The target is a phage portal protein from a Bacillota bacterium.

Target sequence: MIQVAKDDVLKGLKKFKRLAKQDLLASSLTSNPDFWKAQAESRRQKYSELMELVEARGVDLAFETAAAEYAKLPLFDTQENVDPQLRGTQQALEMFFTLLGMGPEQMQFLRTSGTLATDSDGWQAEKAMEV

Starting antibody Fv, with heavy (HC) and light (LC) chains each numbered sequentially: VH: QVQLVQSGAEVKKPGSSVKVSCKASGYTFTDYPIHWVRQAPGQGLEWMGIINPLYGRTYYNQRFKGRVTITADESTSTAYMELSSLRSEDTAVYYCARNRSIEHGFLYWGQGTLVTVSS VL: DIVMTQTPLSLSVTPGQPASISCRSSQSLSKNDFLALTHWYLQKPGQSPQLLIYKVSNRASGVPDRFSGSGSGTDFTLKISRVEAEDVGVYYCMQSSLESYTFGQGTKLEIK

Every structure and outcome here is a computer prediction, and none has been confirmed by experiment.

## Step 1: HC N52E

What does HC N52E do to an asparagine that rests on target T112 and hydrogen-bonds to the backbone of T112 and G114? It makes a far poorer predicted binder than the starting design, our first reference. The variant has no reliable placement on the target. Glutamate is longer and cannot donate hydrogen bonds, so it probably suits this backbone badly.

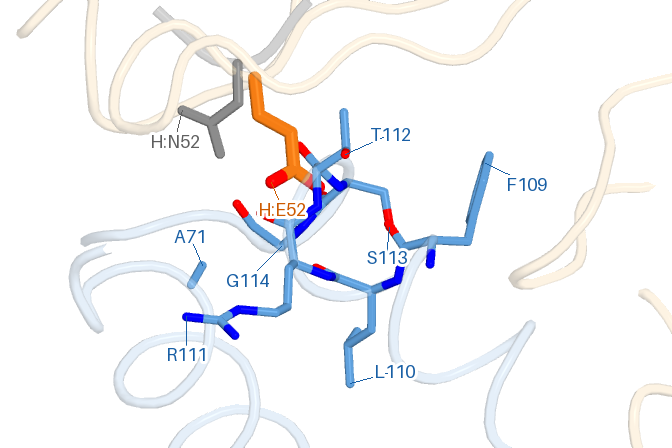
HC N52E overlaid on the reference pose near target T112 and G114, with the old side chain gray, the new one orange and target residues blue. Only one of the repeated predictions is pictured each time, with dashes for its possible hydrogen bonds; only those that persist from model to model count as bonds in the text.

## Step 2: HC N52S

How does HC N52S, with a small neutral side chain, fare against the same target T112 and G114? It is predicted to bind much more weakly, and its position is uncertain. Serine can donate a hydrogen bond but may be too short to reach.

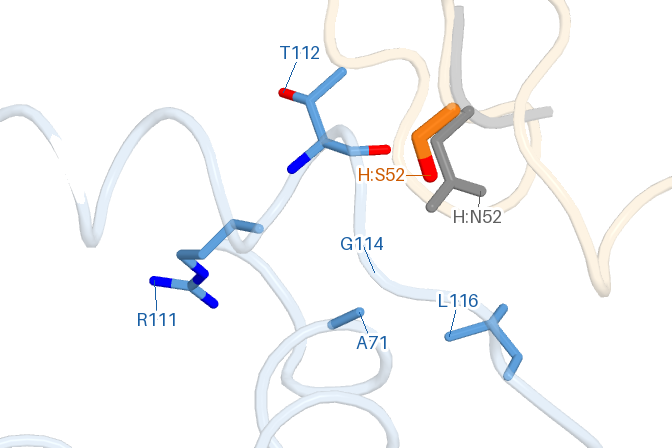
HC N52S overlaid on the reference pose beside target T112 and G114.

## Step 3: HC unchanged, LC L35V and S61T

LC L35 lies against target F63, while LC S61 grazes target E126. Do L35V and S61T matter? The pair is predicted to be harmless, and the reference stays. Valine still meets F63 and threonine has no steady partner, so little seems gained or lost.

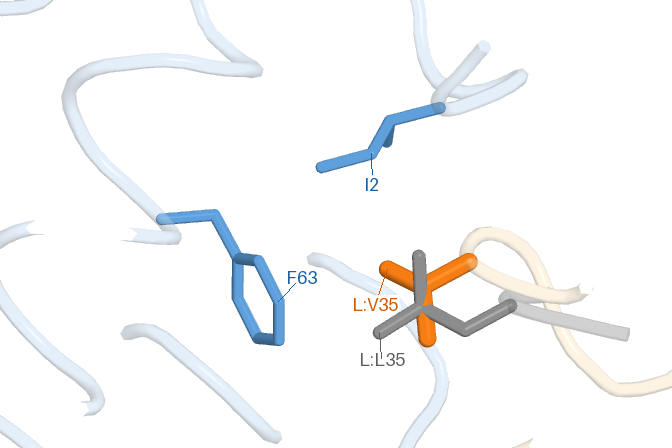
LC L35V with target I2 and F63.

## Step 4: HC R57K, R100Y and H104Y

HC R57 hydrogen-bonds to the target backbone at A71, L73 and R111. HC R100 bonds to the backbone of target G122, forms a salt bridge with E126 and, like HC H104, leans on W123. What happens with R57K, R100Y and H104Y?

Together they are expected to hurt badly, and no trustworthy complex emerges. Losing arginine's branched set of hydrogen-bond donors could be responsible, but the edits cannot be separated.

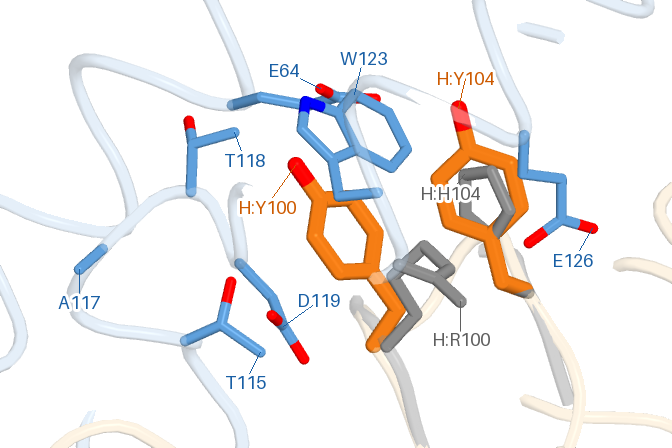
HC R100Y and H104Y overlaid on the reference pose near target W123 and E126.

## Step 5: HC R100K

And HC R100K alone, which keeps the charge but replaces the arginine touching target G122, W123 and E126? This variant is predicted to bind more tightly and becomes the reference.

Lysine gives up those contacts and only brushes target T115 and A117. HC L54 also leaves target L116, and LC N32 loses its bond to target Q106. These contacts do not explain the gain.

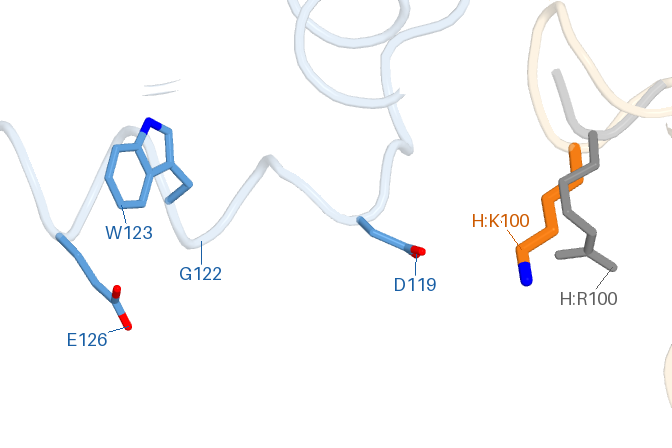
HC R100K with target G122, W123 and E126.

## Step 6: HC D31W and N52V, LC L37Y

HC D31 pairs backbone to backbone with target L116, HC N52 bonds to the backbone of target T112, and LC L37 touches target M1. What comes of D31W, N52V and L37Y? The result is a much poorer predicted binder with no dependable pose. Valine's side chain cannot hydrogen-bond, which fits the earlier losses at HC 52, though either new aromatic could contribute.

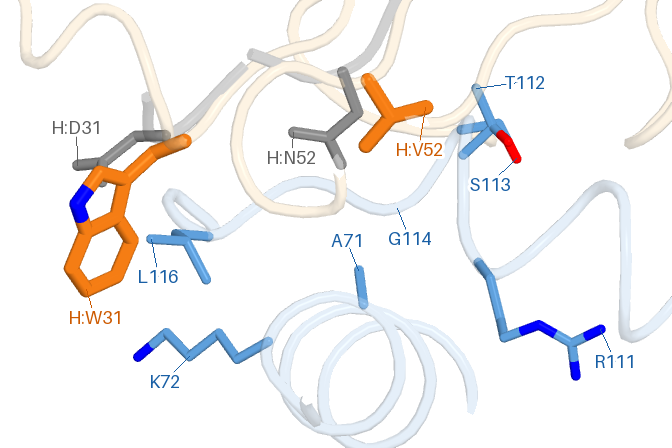
HC D31W and N52V overlaid on the reference pose near target T112, G114 and L116.

## Step 7: HC Y55D and R57Y

HC Y55 bonds to the backbone of target K72 and covers L73 and P74, while HC R57 holds the target backbone at A71, L73 and R111. How do Y55D and R57Y compare? They are predicted to be very harmful, leaving the binding geometry unresolved. Aspartate probably lacks the ring's reach and surface, and tyrosine cannot reproduce arginine's spread of hydrogen bonds. Either loss might suffice.

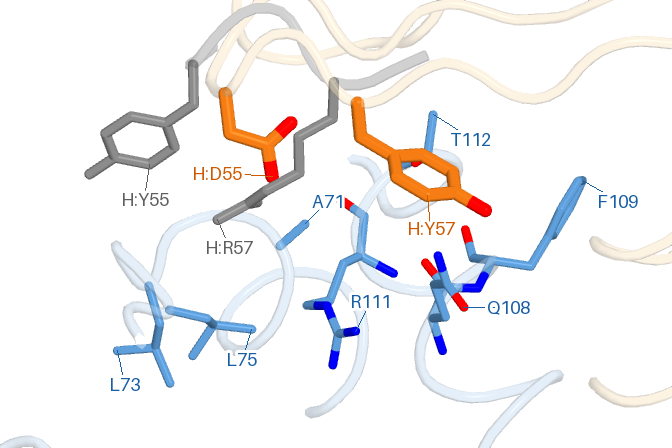
HC Y55D and R57Y overlaid on the reference pose near target A71, L73 and R111.

## Step 8: HC I50T, LC F34L

HC I50 sits on target T112 and S113, and LC F34 nestles among target I2, F63, L100 and M102. What is the effect of I50T with F34L? Predicted binding is far weaker, with no credible arrangement to inspect. Both edits remove nonpolar surface, which may loosen the fit.

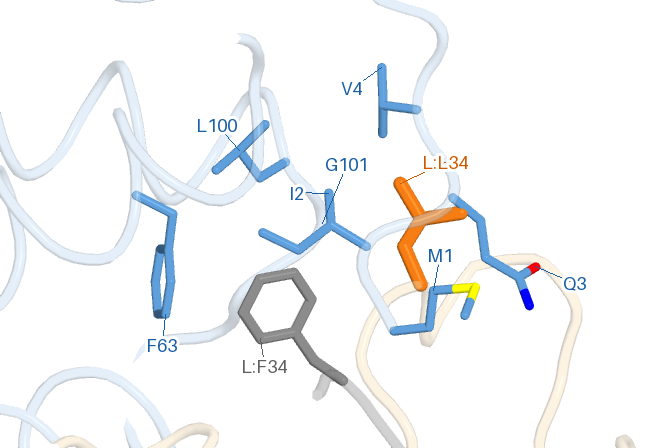
LC F34L overlaid on the reference pose near target I2, F63 and L100.

## Step 9: LC E99G

LC E99 hydrogen-bonds to target Q106 but lies near the likewise negative E105. What if E99G removes the side chain? Predicted binding is about the same, and the edit is not kept. Glycine skims target F109, HC Y59 gains a bond to target E105, and HC R57 reaches target L75. These gains and reduced repulsion may offset the lost bond.

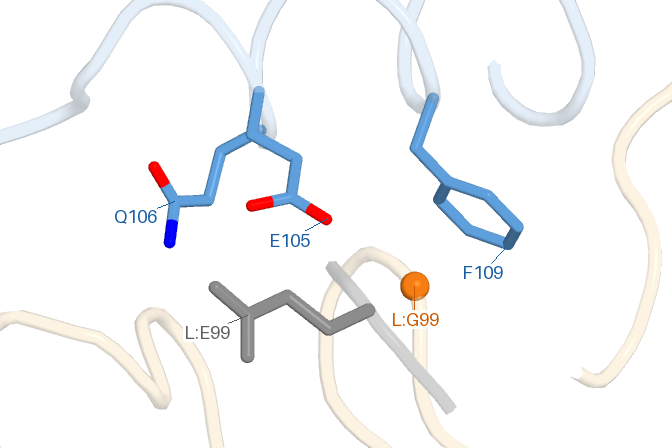
LC E99G with target E105, Q106 and F109.

## Step 10: HC L54Y and E103L, LC S61R

HC L54 touches target K72, HC E103 sits close to the acidic target D60 and E64, and LC S61 has no stable contact. Where do L54Y, E103L and S61R lead? They give a better predicted binder, and all three enter the reference.

The pose shifts. HC Y54 spans target K72 and L116, HC L103 lies against target D60, F63 and E64, and HC N52 regains its bond to target G114, although some packing elsewhere is lost. LC R61 finds no partner. Removing a negative charge from an acidic patch is a plausible benefit, as is tyrosine's broader surface, but neither is tested alone.

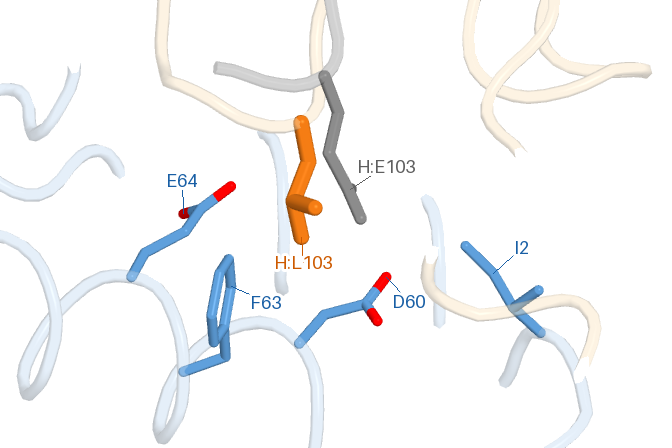
HC E103L with target D60, F63 and E64.

## Step 11: HC R57K and K100Y, LC D33K

HC R57 now bonds to the backbone of target A71 and R111, HC K100 just reaches target T115, and LC D33 has no regular partner. What do R57K, K100Y and D33K bring? The combination is expected to hurt greatly.

In a shifted pose, HC K57 touches target L75 and R111 without the backbone bonds, and HC N52 lets go of target G114. HC Y100 meets target E126, and LC K33 grazes target Q3. The lost bonds suggest that charge alone is insufficient at HC 57, though both R57K variants also carry tyrosine at HC 100.

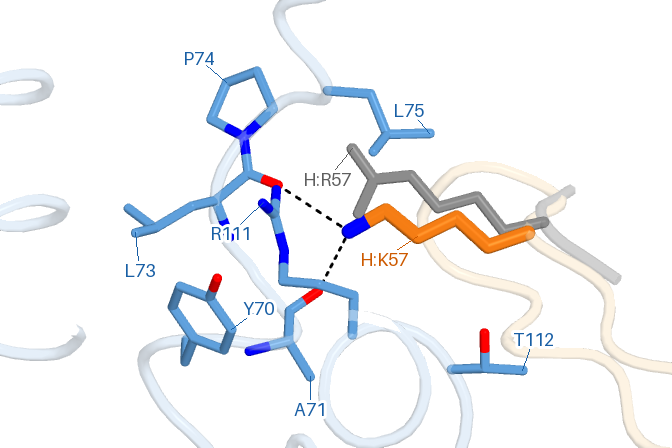
HC R57K with target A71, L75 and R111.

## Step 12: LC E99R

LC E99 rests against target E105 and Q106. What does reversing its charge with E99R do? The variant is predicted to bind more weakly. Arginine makes only glancing contact with target E105, Q106 and F109. The pose moves, LC N32 loses its bond to target L100, and LC F34 trades target V59 and D60 for M102. No salt bridge forms, and the disturbance of that LC loop may account for the loss.

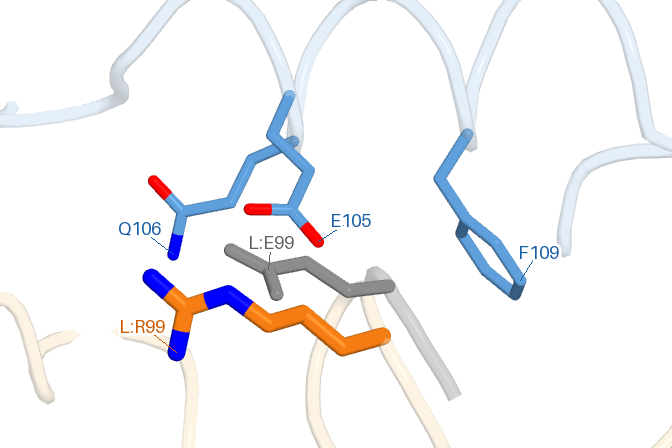
LC E99R with target E105, Q106 and F109.

## Step 13: LC F34Y and R61S

LC F34 contacts target I2, V59, D60, F63 and L100, while LC R61 makes no lasting contact. What follows from F34Y plus the reversion R61S? The pair is expected to help, and this design becomes the reference.

Tyrosine keeps V59 and L100 and hydrogen-bonds to D60, while serine stays unengaged. A hydroxyl plausibly suits this border between nonpolar and acidic surface, though the reversion's share is unknown.

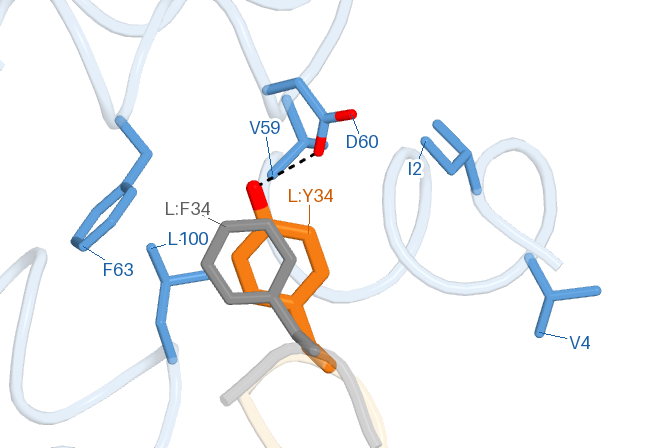
LC F34Y with target V59, D60 and L100.

## Step 14: HC N52S, LC N32I

HC N52 bonds to the target backbone at T112 and G114, and LC N32 does so at L100. How do N52S and N32I perform together? They yield a poorer predicted binder. Serine still touches target T112 and isoleucine meets target G101, but neither keeps the hydrogen bonds, and LC L35 leaves target F63. Simple packing seems a weak substitute for those bonds.

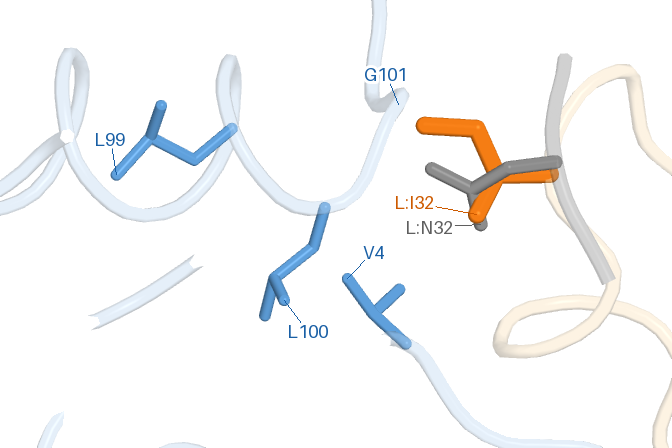
LC N32I with target L100 and G101.

## Step 15: HC Y54D and I102L

HC Y54 lies across target K72 and L116, and HC I102 fits against target F63, A67 and L110. What about Y54D with I102L? The edits are predicted to be harmful. Aspartate makes no steady contact, even with the positive K72. Leucine keeps F63 but exchanges A67 and L110 for S113, and HC D31 loses its backbone bond to target L116. Side-chain shape may matter at either position.

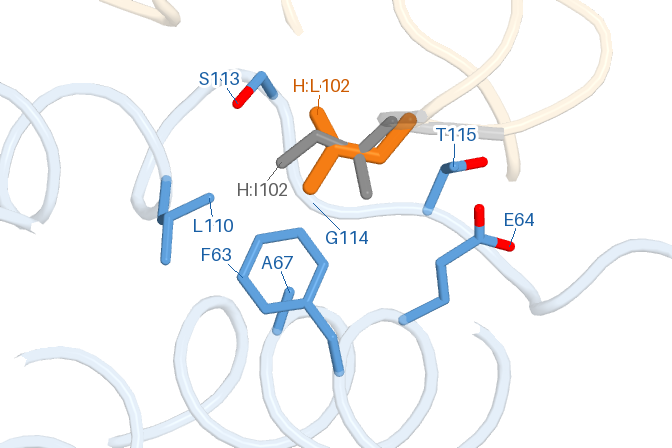
HC I102L with target F63, A67, L110 and S113.

## Step 16: HC Y32H, I50P and Y59L

HC Y32 covers target T115 and A117, HC I50 meets target F109, T112 and S113, and HC Y59 also touches F109. How does the design respond to Y32H, I50P and Y59L? It is predicted to bind more weakly.

Histidine retains only T115 and proline only T112, while leucine touches F109 and T112. HC N52 swaps its usual backbone partners for target R111. The edits probably unsettle the fit along target T112 to A117, with no single culprit identifiable.

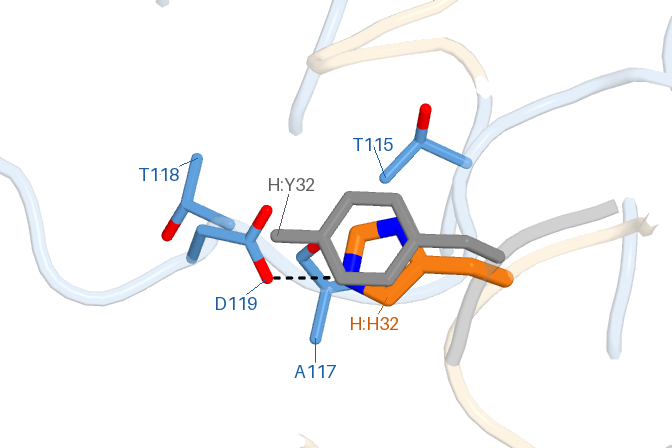
HC Y32H with target T115 and A117.

## Step 17: HC N99S, LC L98Y

HC N99 brushes target T115, and LC L98 lightly touches target Q106 and F109. Do N99S and L98Y change anything? Predicted binding hardly moves, so the reference stands. Serine loses contact and tyrosine settles against Q106, with small packing changes elsewhere. Both positions appear peripheral.

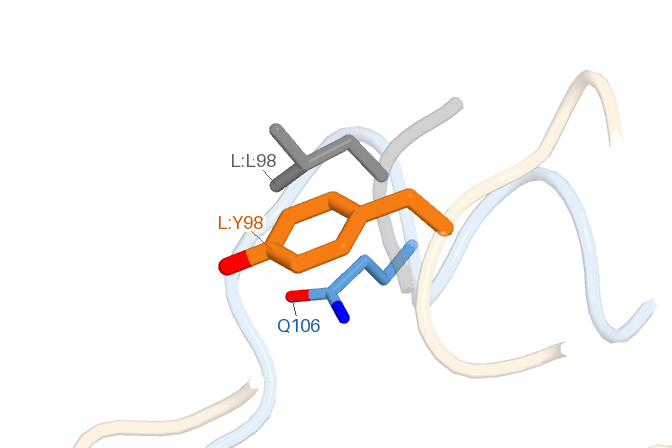
LC L98Y with target Q106.

## What this target wants

The best design overall is the one from step 13: VH: QVQLVQSGAEVKKPGSSVKVSCKASGYTFTDYPIHWVRQAPGQGLEWMGIINPYYGRTYYNQRFKGRVTITADESTSTAYMELSSLRSEDTAVYYCARNKSILHGFLYWGQGTLVTVSS VL: DIVMTQTPLSLSVTPGQPASISCRSSQSLSKNDYLALTHWYLQKPGQSPQLLIYKVSNRASGVPDRFSGSGSGTDFTLKISRVEAEDVGVYYCMQSSLESYTFGQGTKLEIK

It carries HC L54Y, R100K and E103L and LC F34Y. It is a far better predicted binder than the start, though its modelled interface is only moderately confident.

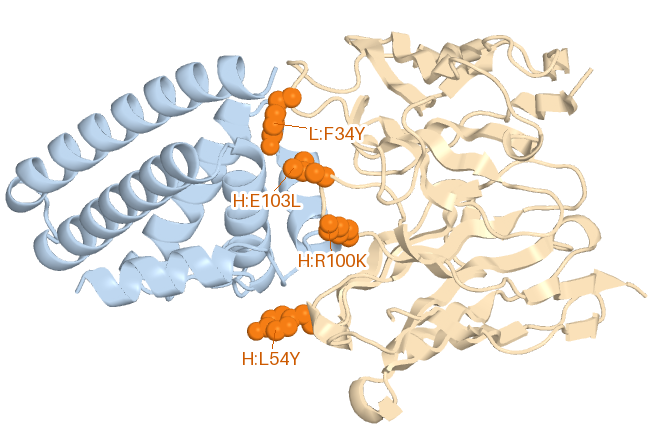
The final complex, with the target pale blue, the binder pale orange and side chains that differ from the start as orange spheres.

The predictions favor side chains that hydrogen-bond to the target's backbone: asparagine at HC 52 for T112 and G114, and arginine at HC 57 for A71, L73 and R111. Every variant replacing either fares worse, although only HC 52 is edited alone. HC Y55 and LC N32 appear to play similar roles.

Around these anchors, they favor well-fitted nonpolar surface, with isoleucine at HC 50 by target F109 and T112, isoleucine at HC 102 by target F63, and tyrosine at HC 54 across target K72 and L116. Near the acidic target D60 and E64, they prefer an uncharged leucine at HC 103 and a hydrogen-bonding tyrosine at LC 34. These preferences come from combined edits, whereas lysine over arginine at HC 100 is isolated but unexplained.

The predictions argue against shrinking the main packing residues, putting aspartate at HC 54 or 55, or adding an opposite charge on proximity alone, as with LC E99R. Edges such as LC 61, LC 98 and HC 99 look more forgiving.